# A helical minibinder against a DNA gyrase inhibitory protein

The binder covers a broad surface of the target, a DNA gyrase inhibitory protein from Alteromonadales, made of helices, strand segments and proline-rich loops. The binder has 70 residues and two helices, with helix 1 making most of the starting contacts.

Target sequence: MGIADEQVDIQVKTLYHKRLCKLLSKDGPEPDSLFKTRDTLNNWAVKQGVPQDKQFRLAWCYDNPAVTPVNKCRYEVSIEVNEDMNITEPFSEKEFPEGIYAVIYVKGTPDDITQAQIYLFSCWLPNSGYEPDNLPMLERYLNDVRVDGFLESEIMIKLKPLK

Starting binder: MSEREREFMMMYLMFKRFSKVMINLFKSFVSNTDPDDKEERKEEYVEKMQELMEEFKRYRRMFMRLFRRR

The predicted pose of the binder on its target:
């Protein structure tokens, strides 16, 4: 159990609306498909001239692999774009909603993500005055594990005040 | 893709399952809790969350064993 783990960095932030370009993969948790989807979006972004040092990239996982066959789990990635960007198939638009978010910076392994998640739900959230809003938990990925050998991410959950 | 990278990404995707179950449990706690009972219900919620943690550890071990045999 990772309760009170000093590696968990939780911040409550107001994040603002962003226009996103998204790409959907249907191949669930297969790592080759995941990286292929990220690479396809990144190559598109480079060709479109999206600034590399200011990118806001999100991974969205919509399905529960315990009840949805692995090959049917949806995996979707997105990147912030400006309003002038032309978006055509296979890419499409998506909006990142403005709101209050719990944001957890994680650097390390998937275990570190799991521990942050446990801390969030077991320790922080019940005492916070908030509850999860209507979005899944999101990951803003900050690096490429194939290059760096470690994961660097922000795990985010949209919040709403408890009533 | 290396075996380490595959294992890494499989564990990453278990994140989605765990978070969805945790979100649903928290929403149930909020929906079914009278404000006057909040502290008692919080203790029950934490206990249920600990049970989910043990399920996650068991599920993770089983899933990683199956993945590595591939």
């Amino acid at each position: 159990m990772g309760i009170a783990d000093e590696q968990v960095d939780i911040q409550v932030k107001t994040l603002y609306h962003k226009r996103l370009c998204k790409l959907l993969s249907k191949d669930g948790p297969e790592p080759d498909s995941l990286f292929k989807t990220r690479d396809t979006l990144n190559n598109w972004a480079v060709k479109q001239g999206v600034p590399q040092d200011k990118q806001f990239r999100l991974a969205w996982c919509y399905d529960n692999p315990a009840v949805t066959p692995v090959n049917k789990c949806r995996y979707e990635v997105s990147i912030e774009v400006n309003e002038d960007m032309n978006i055509t198939e296979p890419f499409s638009e998506k909006e990142f909603p403005e709101g209050i978010y719990a944001v957890i910076y994680v650097k390390g392994t998937p275990d570190d993500i799991t521990q942050a998640q446990i801390y969030l739900f077991s320790c922080w959230l019940p005492n916070s005055g908030y509850e999860p809003d209507n979005l899944p938990m999101l990951e803003r990925y900050l690096n490429d594990v194939r290059v760096d050998g470690f994961l660097e991410s922000e795990i985010m959950i949209k919040l709403k005040p408890l009533k | 893709m290396s075996e380490r990278e595959r294992e890494f990404m499989m564990m990453y995707l278990m994140f989605k399952r765990f978070s969805k179950v945790m979100i649903n449990l928290f929403k149930s706690f909020v929906s079914n809790t009278d404000p006057d009972d909040k502290e008692e219900r919080k203790e029950e919620y934490v206990e249920k969350m600990q049970e989910l943690m043990e399920e996650f550890k068991r599920y993770r071990r089983m899933f990683m064993r199956l993945f590595r045999r591939r």

All structures and binding effects here come from computational prediction, not from measurement. Each design mutates the best binder so far, called the reference, and is compared with it.

## The target surface around F121 and P126

M1->Q + M49->Y is predicted to diminish binding. In the reference, the binder's N-terminal M1 rests on target P31 and F35, while M49 in helix 2 lies against target F121 and S122. The mutant has no reliable modelled pose, so either the polar glutamine or the bulkier tyrosine could be responsible.

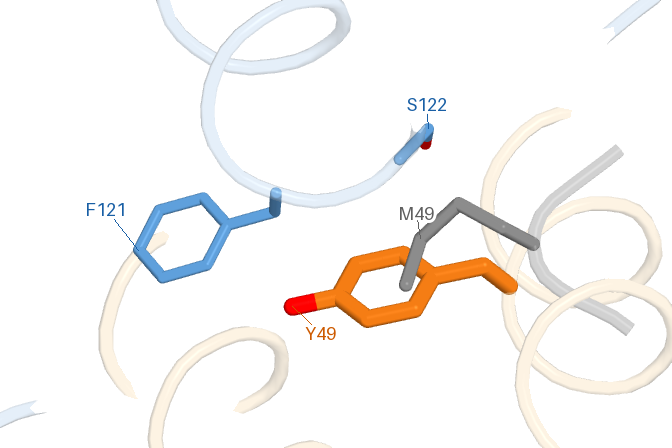
M49->Y beside target F121 and S122, with the old side chain in gray, the new one in orange and target residues in blue. In every panel, a dashed line is a polar contact in that particular model; a bond that most other predictions lack is treated as absent in the text.

M10->Q + F26->L, both in helix 1, is predicted to be strongly deleterious. Binder M10 originally touches target P31, and F26 fits among target L125, P126, E131 and P132. Aromatic rings stack well on prolines, and leucine may be a poor substitute, but the mutant cannot be placed with confidence and the two effects are not separated.

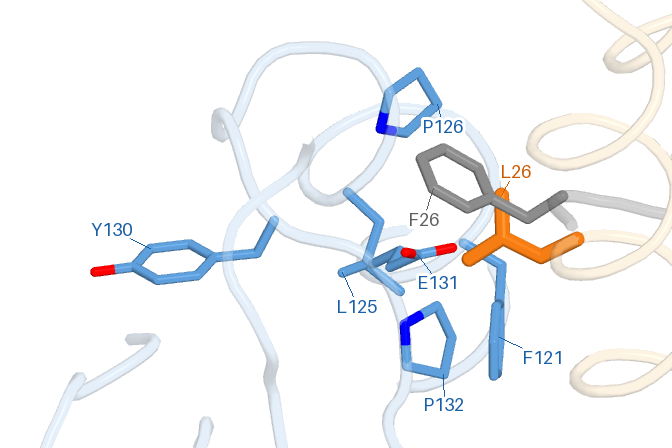
F26->L with target F121, L125, P126, E131 and P132.

For K42->R + Y45->Q in helix 2, the prediction is sharply diminished binding. Both original residues lean on target P126; K42 also hydrogen bonds to target N127, and Y45 contacts target F121 and hydrogen bonds to its backbone. No dependable pose emerges. Arginine keeps the charge, so losing the tyrosine is the likelier cause, though unproven.

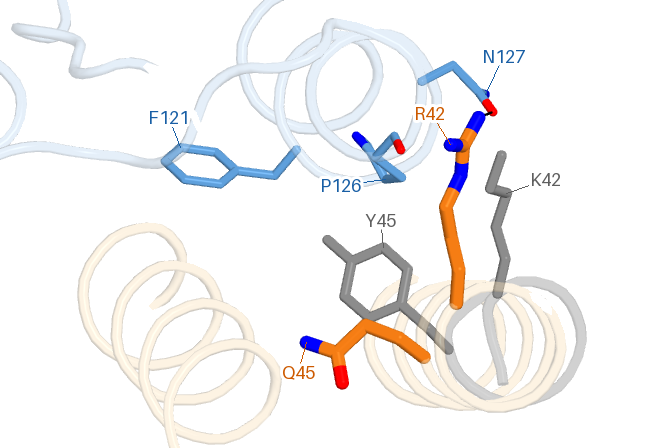
K42->R + Y45->Q with target F121, P126 and N127.

## Helix 1 from target P31 to Q117

M9->A + K38->R is predicted to boost binding. In helix 1, M9 reaches target P31, L34 and F35, whereas alanine touches only P31. In helix 2, K38 has no consistent partner, but arginine lies against target L162. That added contact or alanine's preference for helices may explain the gain. This design becomes the reference.

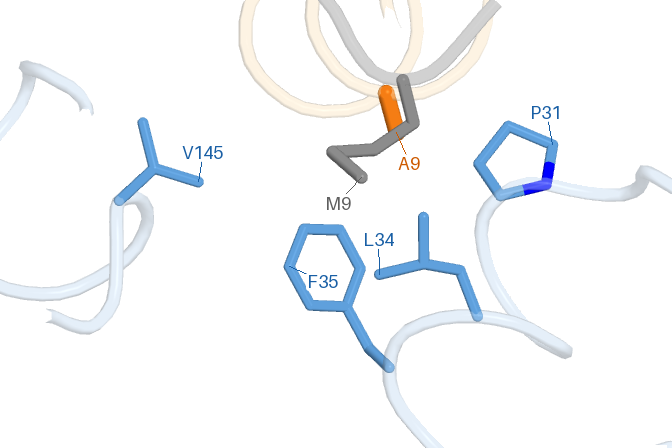
M9->A with target P31, L34 and F35.

K16->L, midway along helix 1, is predicted to be beneficial. The lysine touches target C61 and forms a salt bridge with target E139. Leucine gives up the bridge, keeps C61 and adds target P29 and P65. This pocket appears to value nonpolar packing above the ion pair, and the mutation is carried forward.

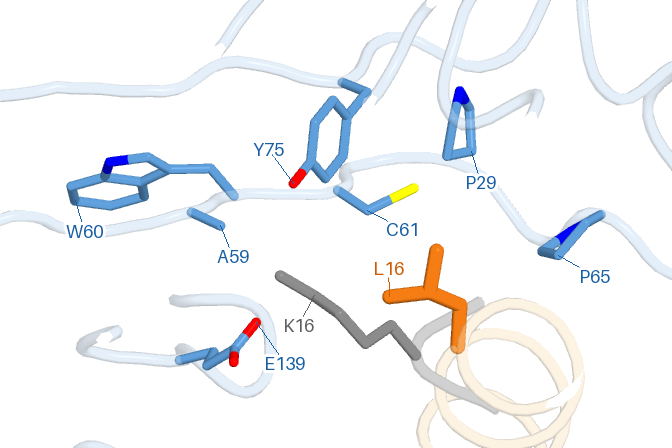
K16->L with target P29, C61, P65 and E139.

E5->K + M22->W, both in helix 1, is predicted to diminish binding. Binder E5 lies against target R146, while lysine hydrogen bonds to that residue's backbone. M22 contacts target Q117, I118 and F121; tryptophan loses I118 and adds a hydrogen bond to Q117. The pose shifts, perhaps because of the large ring or the reversed charge, and the reference stands.

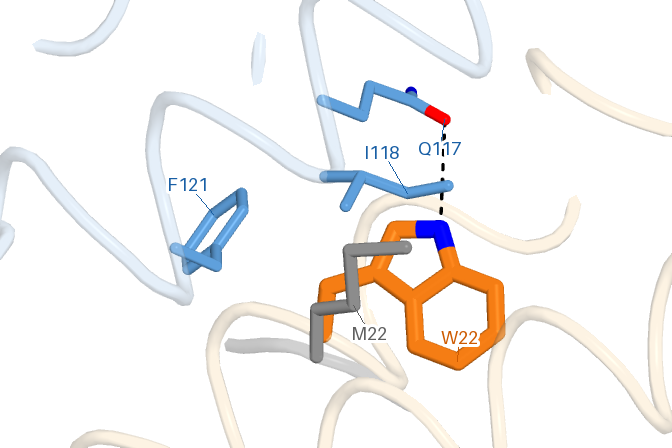
M22->W with target Q117, I118 and F121.

Y12->K + V21->F in helix 1 is predicted to boost binding. Y12 contacts target L34, Y75 and E139, hydrogen bonding to the glutamate. Lysine forms a salt bridge with E139, although it sits near the like-charged target R38. V21 only grazes target N64, whereas phenylalanine settles on target P65. The binder also repositions, with its R4 hydrogen bonding to the backbone of target G149. The restored ion pair and the ring on proline are both plausible contributors, and both mutations enter the reference.

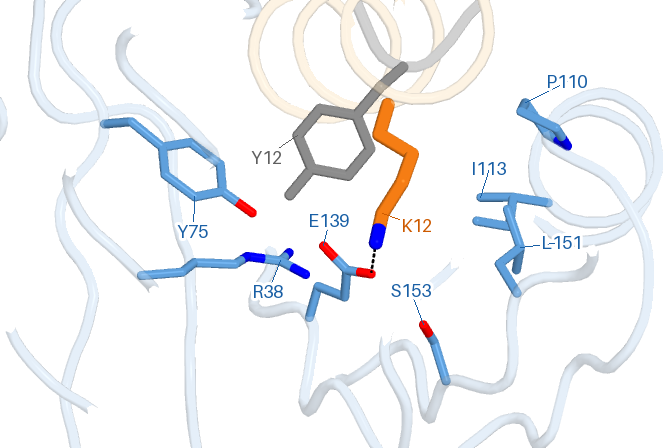
Y12->K with target R38, Y75, E139 and L151.

F18->Y + S19->G, adjacent in helix 1, is predicted to be neutral. F18 has no regular target contact, and tyrosine merely brushes target Q117. S19 rests on target M137, while glycine makes only glancing contact with that area. Neither position seems to contribute much here, and the reference is unchanged.

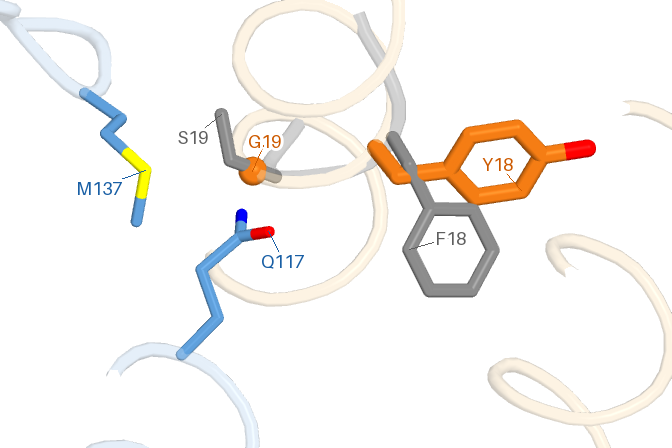
F18->Y + S19->G with target Q117 and M137.

The triple mutation M22->Y + M53->E + F56->Q is predicted to be beneficial. Tyrosine keeps the contacts of M22 with target Q117 and F121, and in helix 2 glutamate keeps that of M53 with target I118. Nearby, F56 hardly reaches target T114, but glutamine hydrogen bonds to target Q117. A polar side chain may suit this edge better, although no mutation is tested alone. All three are carried forward.

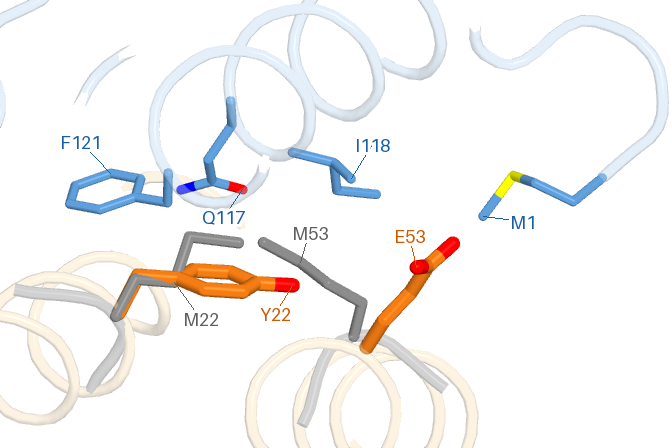
M22->Y + M53->E with target Q117, I118 and F121.

## The target loops around V70 and R146

F8->L + R17->K in helix 1 is predicted to diminish binding. F8 spans target T109, P110, V145 and L151, while the smaller leucine reaches only P110 and V145. R17 lies along target P65, V70 and C73 and hydrogen bonds to the backbone of target T68. Lysine instead bonds to the V70 backbone and pairs with target E30. These new links apparently do not make up for what the two mutations remove.

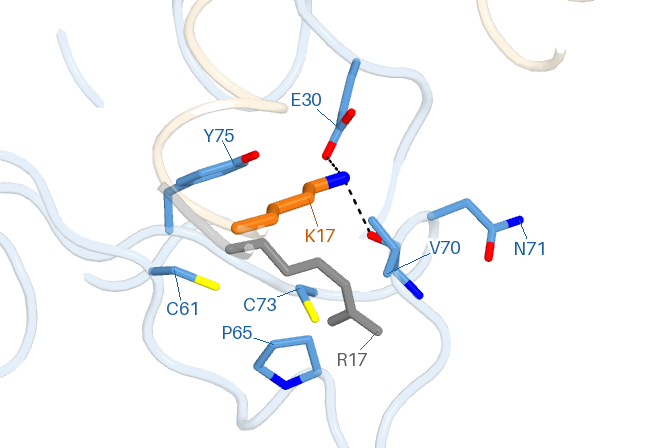
R17->K with target E30, P65, V70, C73 and Y75.

On its own, E5->K is predicted to be deleterious. The lysine leaves target R146 for a salt bridge with target D32 and contact with target F35. The pose shifts, and binder R4 loses its hydrogen bond to target G149. Both designs with this lysine move the binder, suggesting that an acidic residue beside R146 helps position the start of helix 1.

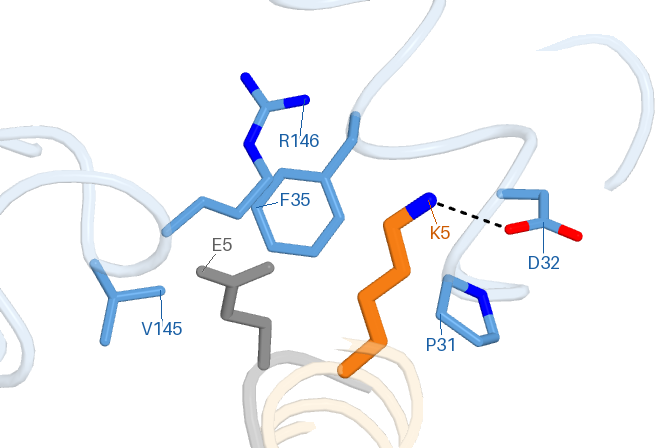
E5->K with target D32, F35 and R146.

## The target segment from E131 to M137 and the V70 loop

With R17->K + I23->F in helix 1, binding is predicted to diminish. Lysine now touches only target P65 and A66, without the arginine's backbone hydrogen bond. I23 sits among target F121, P132 and P136, and phenylalanine extends to target M137 and I157 as well. However, binder K27 loses its hold on target P132 and D133, so the ring may be crowding the site.

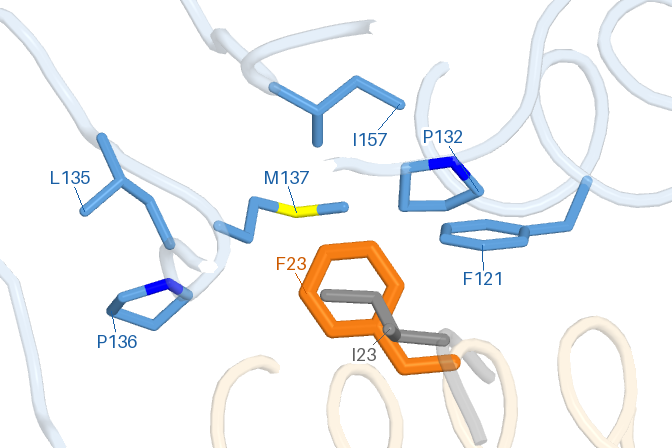
I23->F with target F121, P132, P136, M137 and I157.

M10->E + I23->F is predicted to be deleterious. Glutamate keeps the methionine's contact with target P31 but brings a negative charge near the acidic target E30 and D32. Phenylalanine again adds target M137 and I157, while binder R17 loses its bond to target T68. Neither design with F23 benefits from its wider reach, though each has a second mutation that could be at fault.

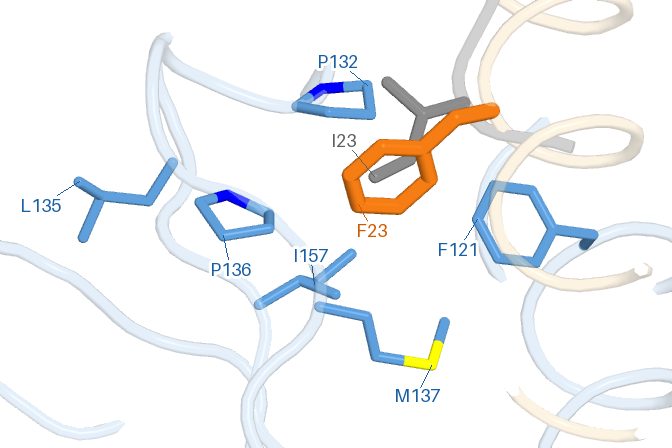
I23->F, from the design with M10->E, among target F121, P132, M137 and I157.

L13->F + V30->K in helix 1 is predicted to diminish binding. Phenylalanine keeps the leucine's contacts with target P29 and Y75 and adds target C61, V70 and C73. V30 rests on target L162, whereas lysine only skims target E131, and binder R38 also comes away from L162. Loosening this end of the interface may outweigh the extra packing at position 13.

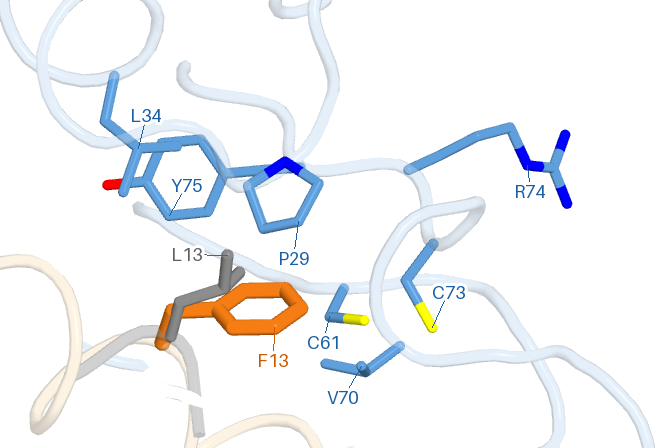
L13->F with target P29, C61, V70, C73 and Y75.

The prediction for R17->K + S19->Q is deleterious. Glutamine keeps the serine's contact with target M137 and adds a hydrogen bond to its backbone, but lysine retains none of the arginine's partners and touches only target A66. In every design carrying K17 the bond to target T68 is gone, which suggests that arginine's reach and guanidinium group matter more than charge alone.

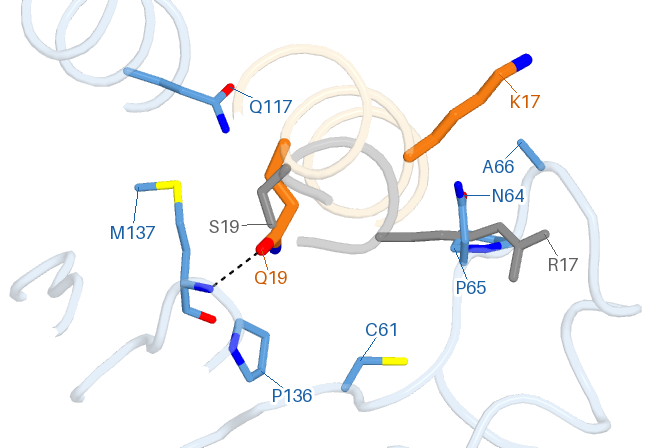
R17->K + S19->Q with target P65, A66 and M137.

R4->T + F26->I in helix 1 is predicted to diminish binding severely. The mutations remove the arginine that bonds to the backbone of target G149 and the ring seated between target P126 and P132. The resulting pose is too uncertain to interpret. Both aliphatic replacements of F26 accompany large predicted losses, pointing to the ring, although neither is tested alone.

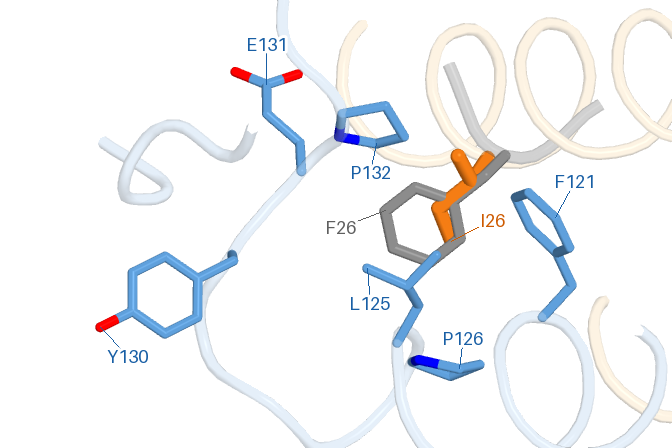
F26->I with target F121, L125, P126, E131 and P132.

## What the target wants from a binder

The best design carries M9->A + Y12->K + K16->L + V21->F + M22->Y + K38->R + M53->E + F56->Q. It has a confidently modelled interface and is predicted to bind far better than the starting binder.

Final binder: MSEREREFAMMKLMFLRFSKFYINLFKSFVSNTDPDDREERKEEYVEKMQELEEEQKRYRRMFMRLFRRR

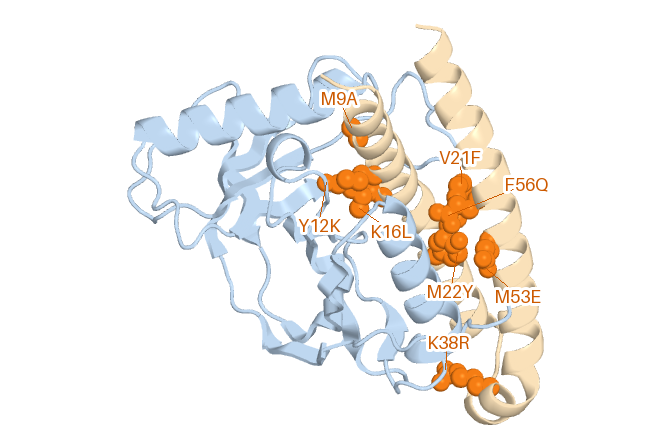
The final complex, with the target in pale blue, the binder in pale orange and side chains that differ from the start as orange spheres.

The predictions favor aromatic residues against the target's prolines: binder F26 and Y45 around target P126, and probably F8 at P110 and F21 at P65. They favor nonpolar leucine at binder position 16 beside target C61, and glutamate over lysine at position 5 beside target R146. Only those two preferences rest on single mutations.

Polar residues appear useful where they have a specific partner: binder K12 with target E139, R17 with the T68 backbone, K42 with N127 and Q56 with Q117. Binder V30 and R38 cover target L162, while positions 9 and 19 tolerate small side chains.

The predictions argue against removing the rings at binder positions 26 and 45, or placing lysine at 5, 17 or 30. They also give no support to phenylalanine at 13 or 23, where additional contacts come with losses elsewhere along the interface.